# Mutating a nanobody against a Saccharibacteria protein

The surface this nanobody covers is a helical stretch and the loop that follows it, where hydrophobic side chains mix with charged ones. It belongs to a pyridoxamine 5'-phosphate oxidase N-terminal domain-containing protein from unclassified Candidatus Saccharibacteria. All structures and binding effects described here are computed, not measured in a laboratory.

Target sequence, possibly one domain of the protein: MEEIKAILSDNLIGTLATLNEDGSPWATPLHVFADDEALYWFSKDTHQHSLNIERDPRVAVTVWSQSGATRGAYVTGSATKLSAEETPAVLDIVVSAVGKIPPVFENTSAYRLPIGQINSSKSSENRWYFYT

Starting nanobody, numbered sequentially along the chain: QVQLQESGGGLVQAGGSLRLSCVASGRIDDNYAGVWFRQAPGKERKFVAAIQGKSILYAESVKGRFTISRDNAKNTVHLQMNSLKPEDTAVYYCHSVHEDTDDFYWGKGTQVTVSS

Co-folded model of the target and the binder:
Amino acid sequence: MEEIKAILSDNLIGTLATLNEDGSPWATPLHVFADDEALYWFSKDTHQHSLNIERDPRVAVTVWSQSGATRGAYVTGSATKLSAEETPAVLDIVVSAVGKIPPVFENTSAYRLPIGQINSSKSSENRWYFYT
Amino acid sequence: QVQLQESGGGLVQAGGSLRLSCVASGRIDDNYAGVWFRQAPGKERKFVAAIQGKSILYAESVKGRFTISRDNAKNTVHLQMNSLKPEDTAVYYCHSVHEDTDDFYWGKGTQVTVSS
Repeated sequence: MEEIKAILSDNLIGTLATLNEDGSPWATPLHVFADDEALYWFSKDTHQHSLNIERDPRVAVTVWSQSGATRGAYVTGSATKLSAEETPAVLDIVVSAVGKIPPVFENTSAYRLPIGQINSSKSSENRWYFYT
Repeated sequence: QVQLQESGGGLVQAGGSLRLSCVASGRIDDNYAGVWFRQAPGKERKFVAAIQGKSILYAESVKGRFTISRDNAKNTVHLQMNSLKPEDTAVYYCHSVHEDTDDFYWGKGTQVTVSS
């Protein structure tokens, strides 16, 4: 958990992997935000990764940093599109991280990916952490 | 370069009303979100309300009591605050961000104090 926050404090850009309709992979670079429990991002409803999640919520997110020694994290699970009522709490997270809200409201939604349990056997001495 | 100036804060009794205004020194159009945040002493800044085009969003704690609005002809965003409670006491900050660019601005804040 603390590892992901440290990585994001150095680099907010992660990569979101989603599944196309034919099962082929789709990879999207985007800004990723976190609290103690989950990863978040904002995307237009019409972007390919948003359409992919609507059909199949299984995703993976990778974040990494080269500030000092290289480190990173893989988070896998199911993404959830948040409601209008759930969105203000995420805006607080974004403003705390970067000092502004996301620049888009029109047809834009917030998404949540829970950060599951760390896989200790994969997350050994190499500074790469695996959560499911 | 846009600068934001808040006004309308002050001291008010619980149950009362205040109307905050945020005037921009440059042109603000529908491509900018108009946003209010607030910060109570010793607390983190919290989202209050936002307006962009026809879309409006409120924090749950203010829904039904506060109304955000925009007057594009005057480059002004307003926050009508009704049924004020002591927990609404905070510095209220105007914030604006461009939809397509990363241009963003914060005002210096206006104090709202609600006494019981």

At the start, the binder's framework residues F37 and F47 lie against the target's helical stretch. Its three variable loops, CDR1, CDR2 and CDR3, gather around the target loop that carries K100, I101 and F105. Each variant is made from the best design so far, called the incumbent, and compared with it.

## A33I

What happens when alanine 33 in CDR1 grows into isoleucine? The variant ranks better and becomes the incumbent.

The alanine rests against the target's F105, whereas the isoleucine meets the target's I101. A larger, branched hydrocarbon plausibly fills more of the space beside this hydrophobic loop. The binder's K46 also gains a salt bridge to the target's D92, so the benefit may not be entirely local.

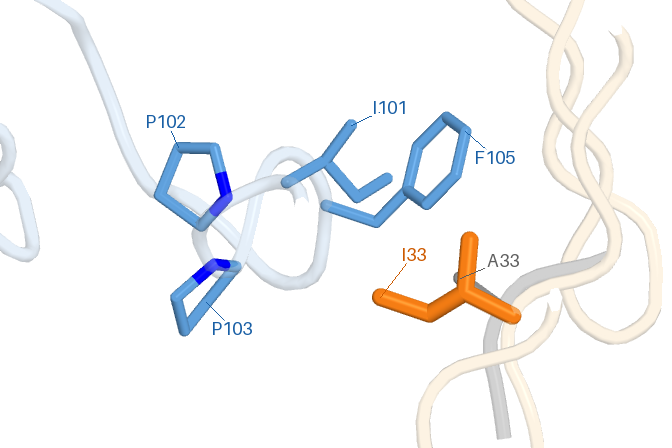
A33I, with the old side chain in gray, the new one in orange and the target's I101, P102, P103 and F105 in blue. In every panel, a dashed line is a polar contact in that particular model; the description keeps to bonds found in a majority of the models.

## L57F

How does phenylalanine fare in place of leucine 57 in CDR2? By the model, the variant is far less likely to bind, and it is dropped.

Leucine sits against the target's F105, but the ring meets V104 instead. The binder's A50 and S55 lose F105 too, and its K46 salt bridge disappears. New contacts, from binder Q52 to target V104 and binder V97 to target I101, do not compensate. The rigid ring seems to disturb the fit around F105.

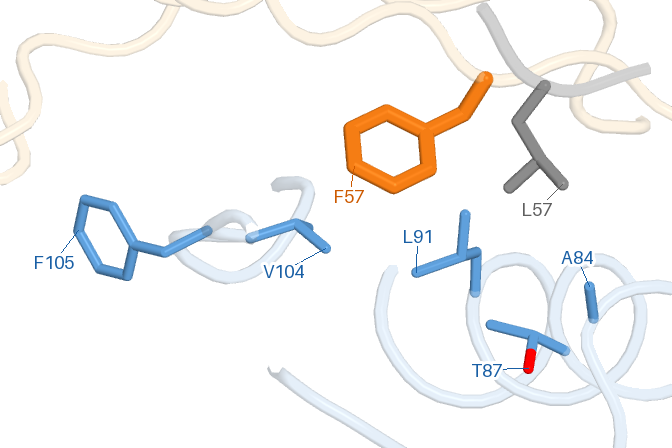
L57F beside the target's A84, T87, L91, V104 and F105.

## I56L

Does it matter whether CDR2 position 56 holds isoleucine or leucine? The two rank about the same, so isoleucine stays.

Both only graze the target's F105. Moving a branch on a side chain so marginal to the interface appears to change little.

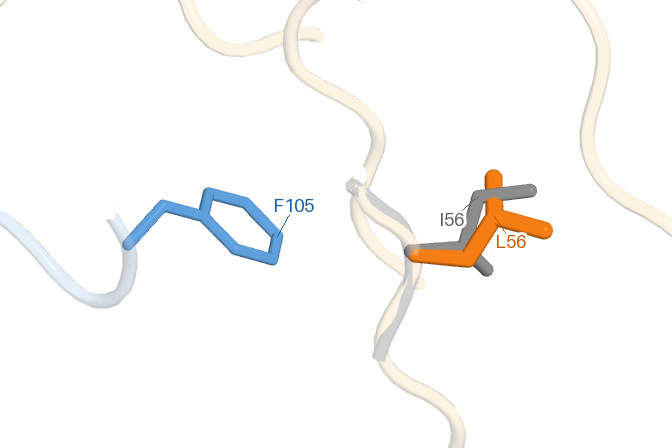
I56L near the target's F105.

## I56T and F104Y

What comes of pairing threonine at CDR2 position 56 with tyrosine at CDR3 position 104? The model finds this variant more likely to bind, and both mutations are carried forward.

Threonine brushes the target's F105 as isoleucine does, and tyrosine keeps phenylalanine's contacts with the target's G99 and K100. The binder's L57 gains a contact with the target's V104. Each mutation adds a hydroxyl, which may suit a partly exposed position, but neither can be credited alone.

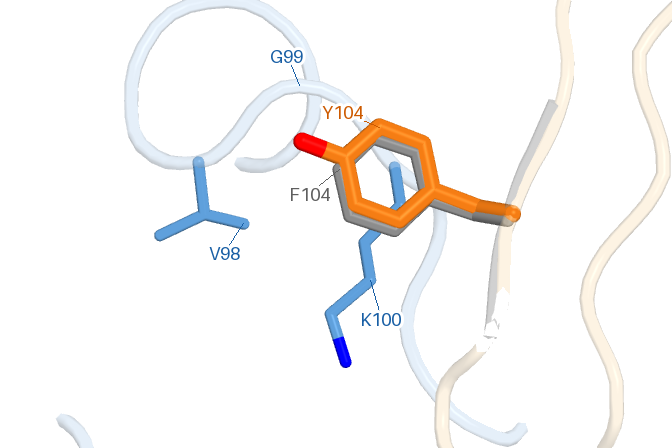
F104Y with the target's V98, G99 and K100.

## T56M and H95M

What if methionine goes into both CDR2 position 56 and CDR3 position 95? The variant ranks far worse and is set aside.

The model cannot place this binder on the target with confidence, so there are no new contacts to read. In the incumbent, T56 is peripheral, while H95 nestles against the target's K100 and I101 and hydrogen-bonds to the I101 backbone. Methionine's side chain is poorly suited to making that bond. H95M is therefore the likelier cause, though it is not tested alone.

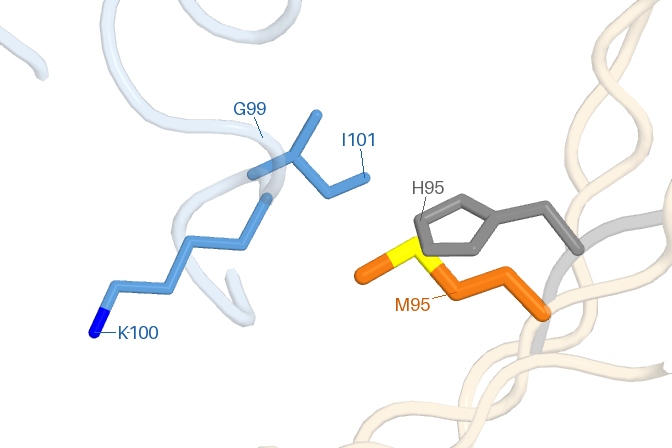
H95M with the target's G99, K100 and I101.

## S55E

How does the design respond when serine 55 in CDR2 becomes glutamate? It ranks better, and E55 joins the incumbent.

Glutamate keeps serine's contact with the target's F105 and adds a hydrogen bond to the backbone of the target's E106. Its longer side chain can presumably lie along the ring while the carboxylate reaches a backbone amide. The gain comes even though the binder's L57 lets go of the target's V104.

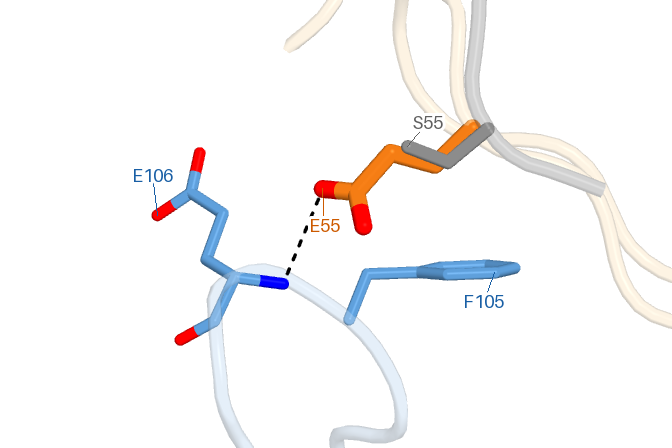
S55E beside the target's F105 and E106.

## L57F in the presence of E55

What does L57F do now that its CDR2 neighbors are E55 and T56? It makes the binder far less likely to bind, by the model, and leucine is retained.

Here leucine touches the target's A84 and F105, bridging helix and loop. With phenylalanine, no reliable arrangement of the complex emerges. Both backgrounds thus suggest a space that accepts leucine but not a broad, flat ring.

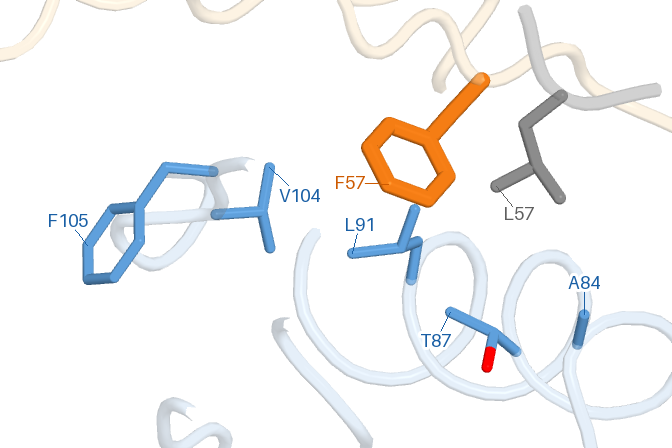
L57F shown with the target's A84, T87, L91, V104 and F105.

## I51D and D102K

What follows from aspartate at CDR2 position 51 together with lysine at CDR3 position 102? This pair ranks far worse, leaving the incumbent in place.

The binder's D102 forms a salt bridge with the target's K100. Lysine reverses the charge, loses that pairing and merely skims the target's P103. At position 51, a faint contact with the target's F105 gives way to no consistent contact at all.

Binder residues E55 and H95 also lose their hydrogen bonds to the target backbone, and I33 loses F105, although Q52 gains a bond to the F105 backbone. Charge reversal is a plausible cause, but so is putting a charge at position 51, which usually faces a nanobody's core.

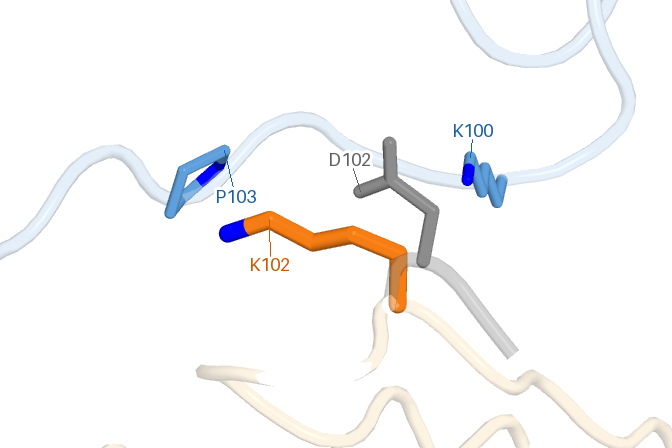
D102K with the target's K100 and P103.

## I51V and A59L

What is the effect of valine at 51 combined with leucine at 59, both in CDR2? The variant is more likely to bind, by the model, and takes over as the incumbent.

Before and after, position 51 only just reaches the target's F105, and position 59 only just reaches its P88. The contacts do not explain the improvement.

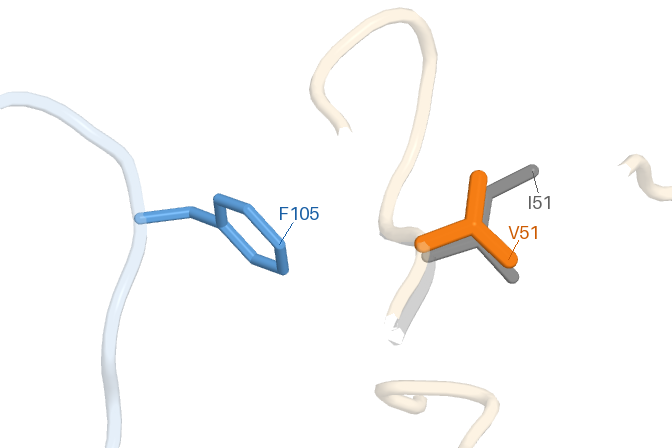
I51V near the target's F105.

## I33L and Y104E

How do leucine at CDR1 position 33 and glutamate at CDR3 position 104 fare together? They rank worse, and neither is kept.

Isoleucine fits against the target's I101 and F105, whereas leucine makes only glancing contact with I101, P102 and V104. The target's I101 loses the binder's F37 and picks up its F47 and V97. Glutamate stays against the target's K100 but gives up G99, and no salt bridge appears. Looser packing at 33 could explain the decline, though the two effects cannot be separated.

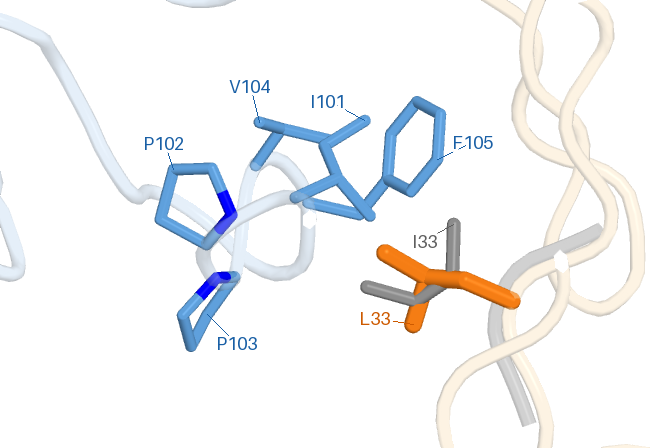
I33L among the target's I101, P102, P103, V104 and F105.

## V51I

What happens if CDR2 position 51 returns to isoleucine? The ranking is essentially unchanged, and the incumbent keeps valine.

Either residue makes only slight contact with the target's F105. Because this variant retains L59, it suggests that the earlier gain from I51V and A59L owes more to the leucine.

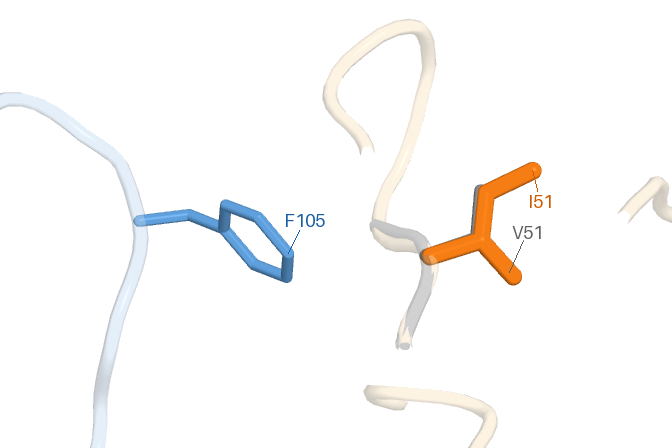
V51I close to the target's F105.

## Y58F

What does removing the hydroxyl from tyrosine 58 in CDR2 do? By the model, the variant is about as likely to bind as the incumbent, so Y58 remains.

Both rings sit at the fringe of the interface, scarcely reaching the target's P88. The hydroxyl appears to contribute little.

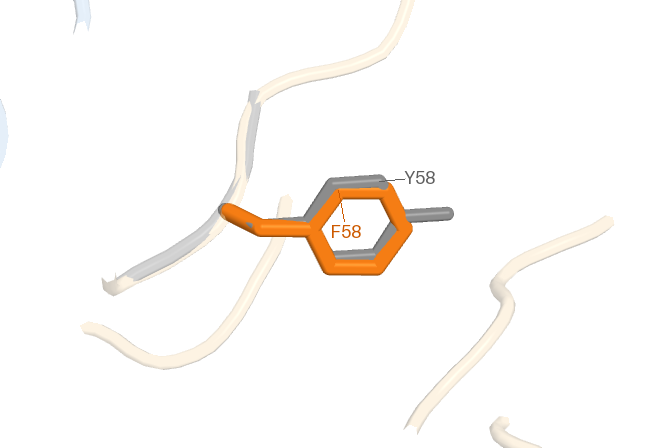
Y58F, with no target residue close enough to be drawn.

## L57Y and D102G

What results from tyrosine at CDR2 position 57 plus glycine at CDR3 position 102? The variant ranks far worse and is discarded.

The model settles on no dependable binding geometry. Tyrosine puts a ring where leucine meets the target's A84 and F105, and glycine removes the carboxylate that pairs with the target's K100. Given the L57F results, the ring alone might suffice, so this says little about D102.

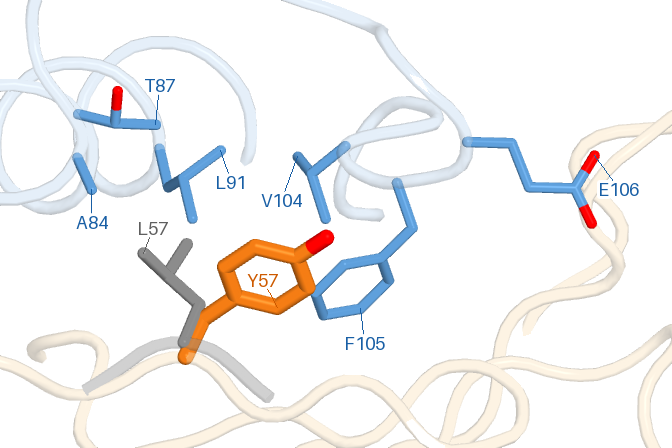
L57Y, with the variant laid onto the earlier design's pose, beside the target's A84, T87, L91, V104, F105 and E106.

## E55L

How does leucine compare with glutamate at CDR2 position 55? The model rates it less likely to bind, and glutamate stays.

Leucine still lies against the target's F105 but cannot form the hydrogen bond to the E106 backbone. The binder's I33 also slips away from F105. Hydrophobic contact alone seems not to replace what glutamate offers.

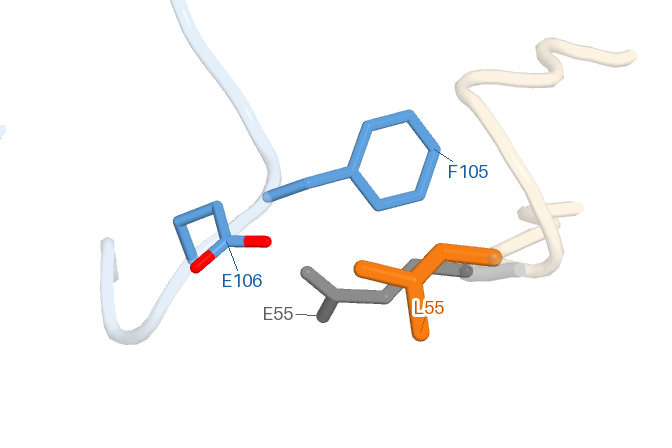
E55L next to the target's F105 and E106.

## Y104S

What if tyrosine 104 in CDR3 shrinks to serine? The variant ranks about level with the incumbent, which is retained.

Serine keeps the contact with the target's K100 and loses G99, while the binder's D102 gains a backbone hydrogen bond to K100. The ring thus looks dispensable, perhaps because that bond compensates. Losing G99 is therefore unlikely, by itself, to explain the result for I33L with Y104E.

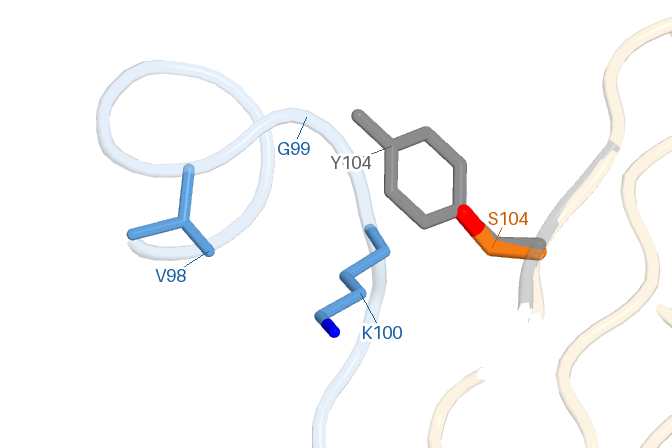
Y104S with the target's V98, G99 and K100.

## E55K

What does reversing the charge at CDR2 position 55 bring? The lysine variant ranks worse and is not adopted.

Lysine keeps the contact with the target's F105, but its hydrogen bond goes to the backbone of F105 instead of E106. It forms no salt bridge with the acidic E106. Since lysine's amino group donates hydrogen bonds and a carboxylate accepts them, the serine, leucine and lysine results together suggest that this position favors an acceptor with enough reach.

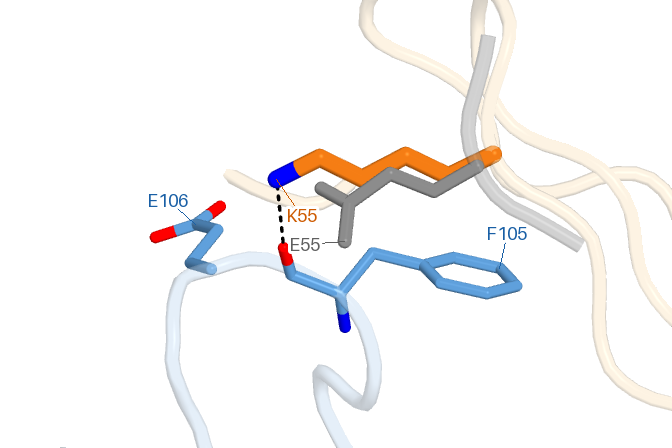
E55K alongside the target's F105 and E106.

## The final design

The best design overall carries A33I, I51V, S55E, I56T, A59L and F104Y. It ranks far better than the starting nanobody, and its interface is predicted with confidence.

Final sequence: QVQLQESGGGLVQAGGSLRLSCVASGRIDDNYIGVWFRQAPGKERKFVAAVQGKETLYLESVKGRFTISRDNAKNTVHLQMNSLKPEDTAVYYCHSVHEDTDDYYWGKGTQVTVSS

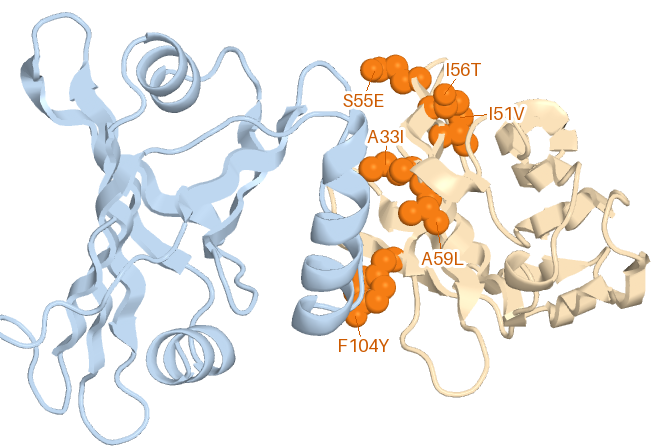
The whole final complex, with the target in pale blue, the binder in pale orange and the side chains that differ from the start as orange spheres.

## What this target wants from a binder

The predictions favor close hydrophobic packing around the target's I101 and F105. Binder I33 touches both, supported by V35 and F37 at I101 and by A50 and Q52 at F105. Position 57 favors leucine, which links the target's A84 and F105. Framework residues F37, F47 and W106 cover the helical stretch with aromatic side chains, though no variant tests them.

Polar contacts flank this packing. The model favors glutamate at binder position 55, bonded to the target's E106 backbone. Binder H95, bonded to the I101 backbone, and D102, paired with K100, look worth keeping, although each is changed only alongside another mutation. Binder positions 51, 56 and 58 tolerate conservative swaps, position 104 accepts tyrosine or serine, and leucine at 59 may help for reasons the contacts leave unclear.

The predictions argue against aromatic rings at binder position 57, leucine or lysine at 55, and, more tentatively, leucine at 33 or a charge at 51. Like charges remain close together at binder E60 and target E85, and at binder E99 and target E106; whether relieving them improves predicted binding is untested.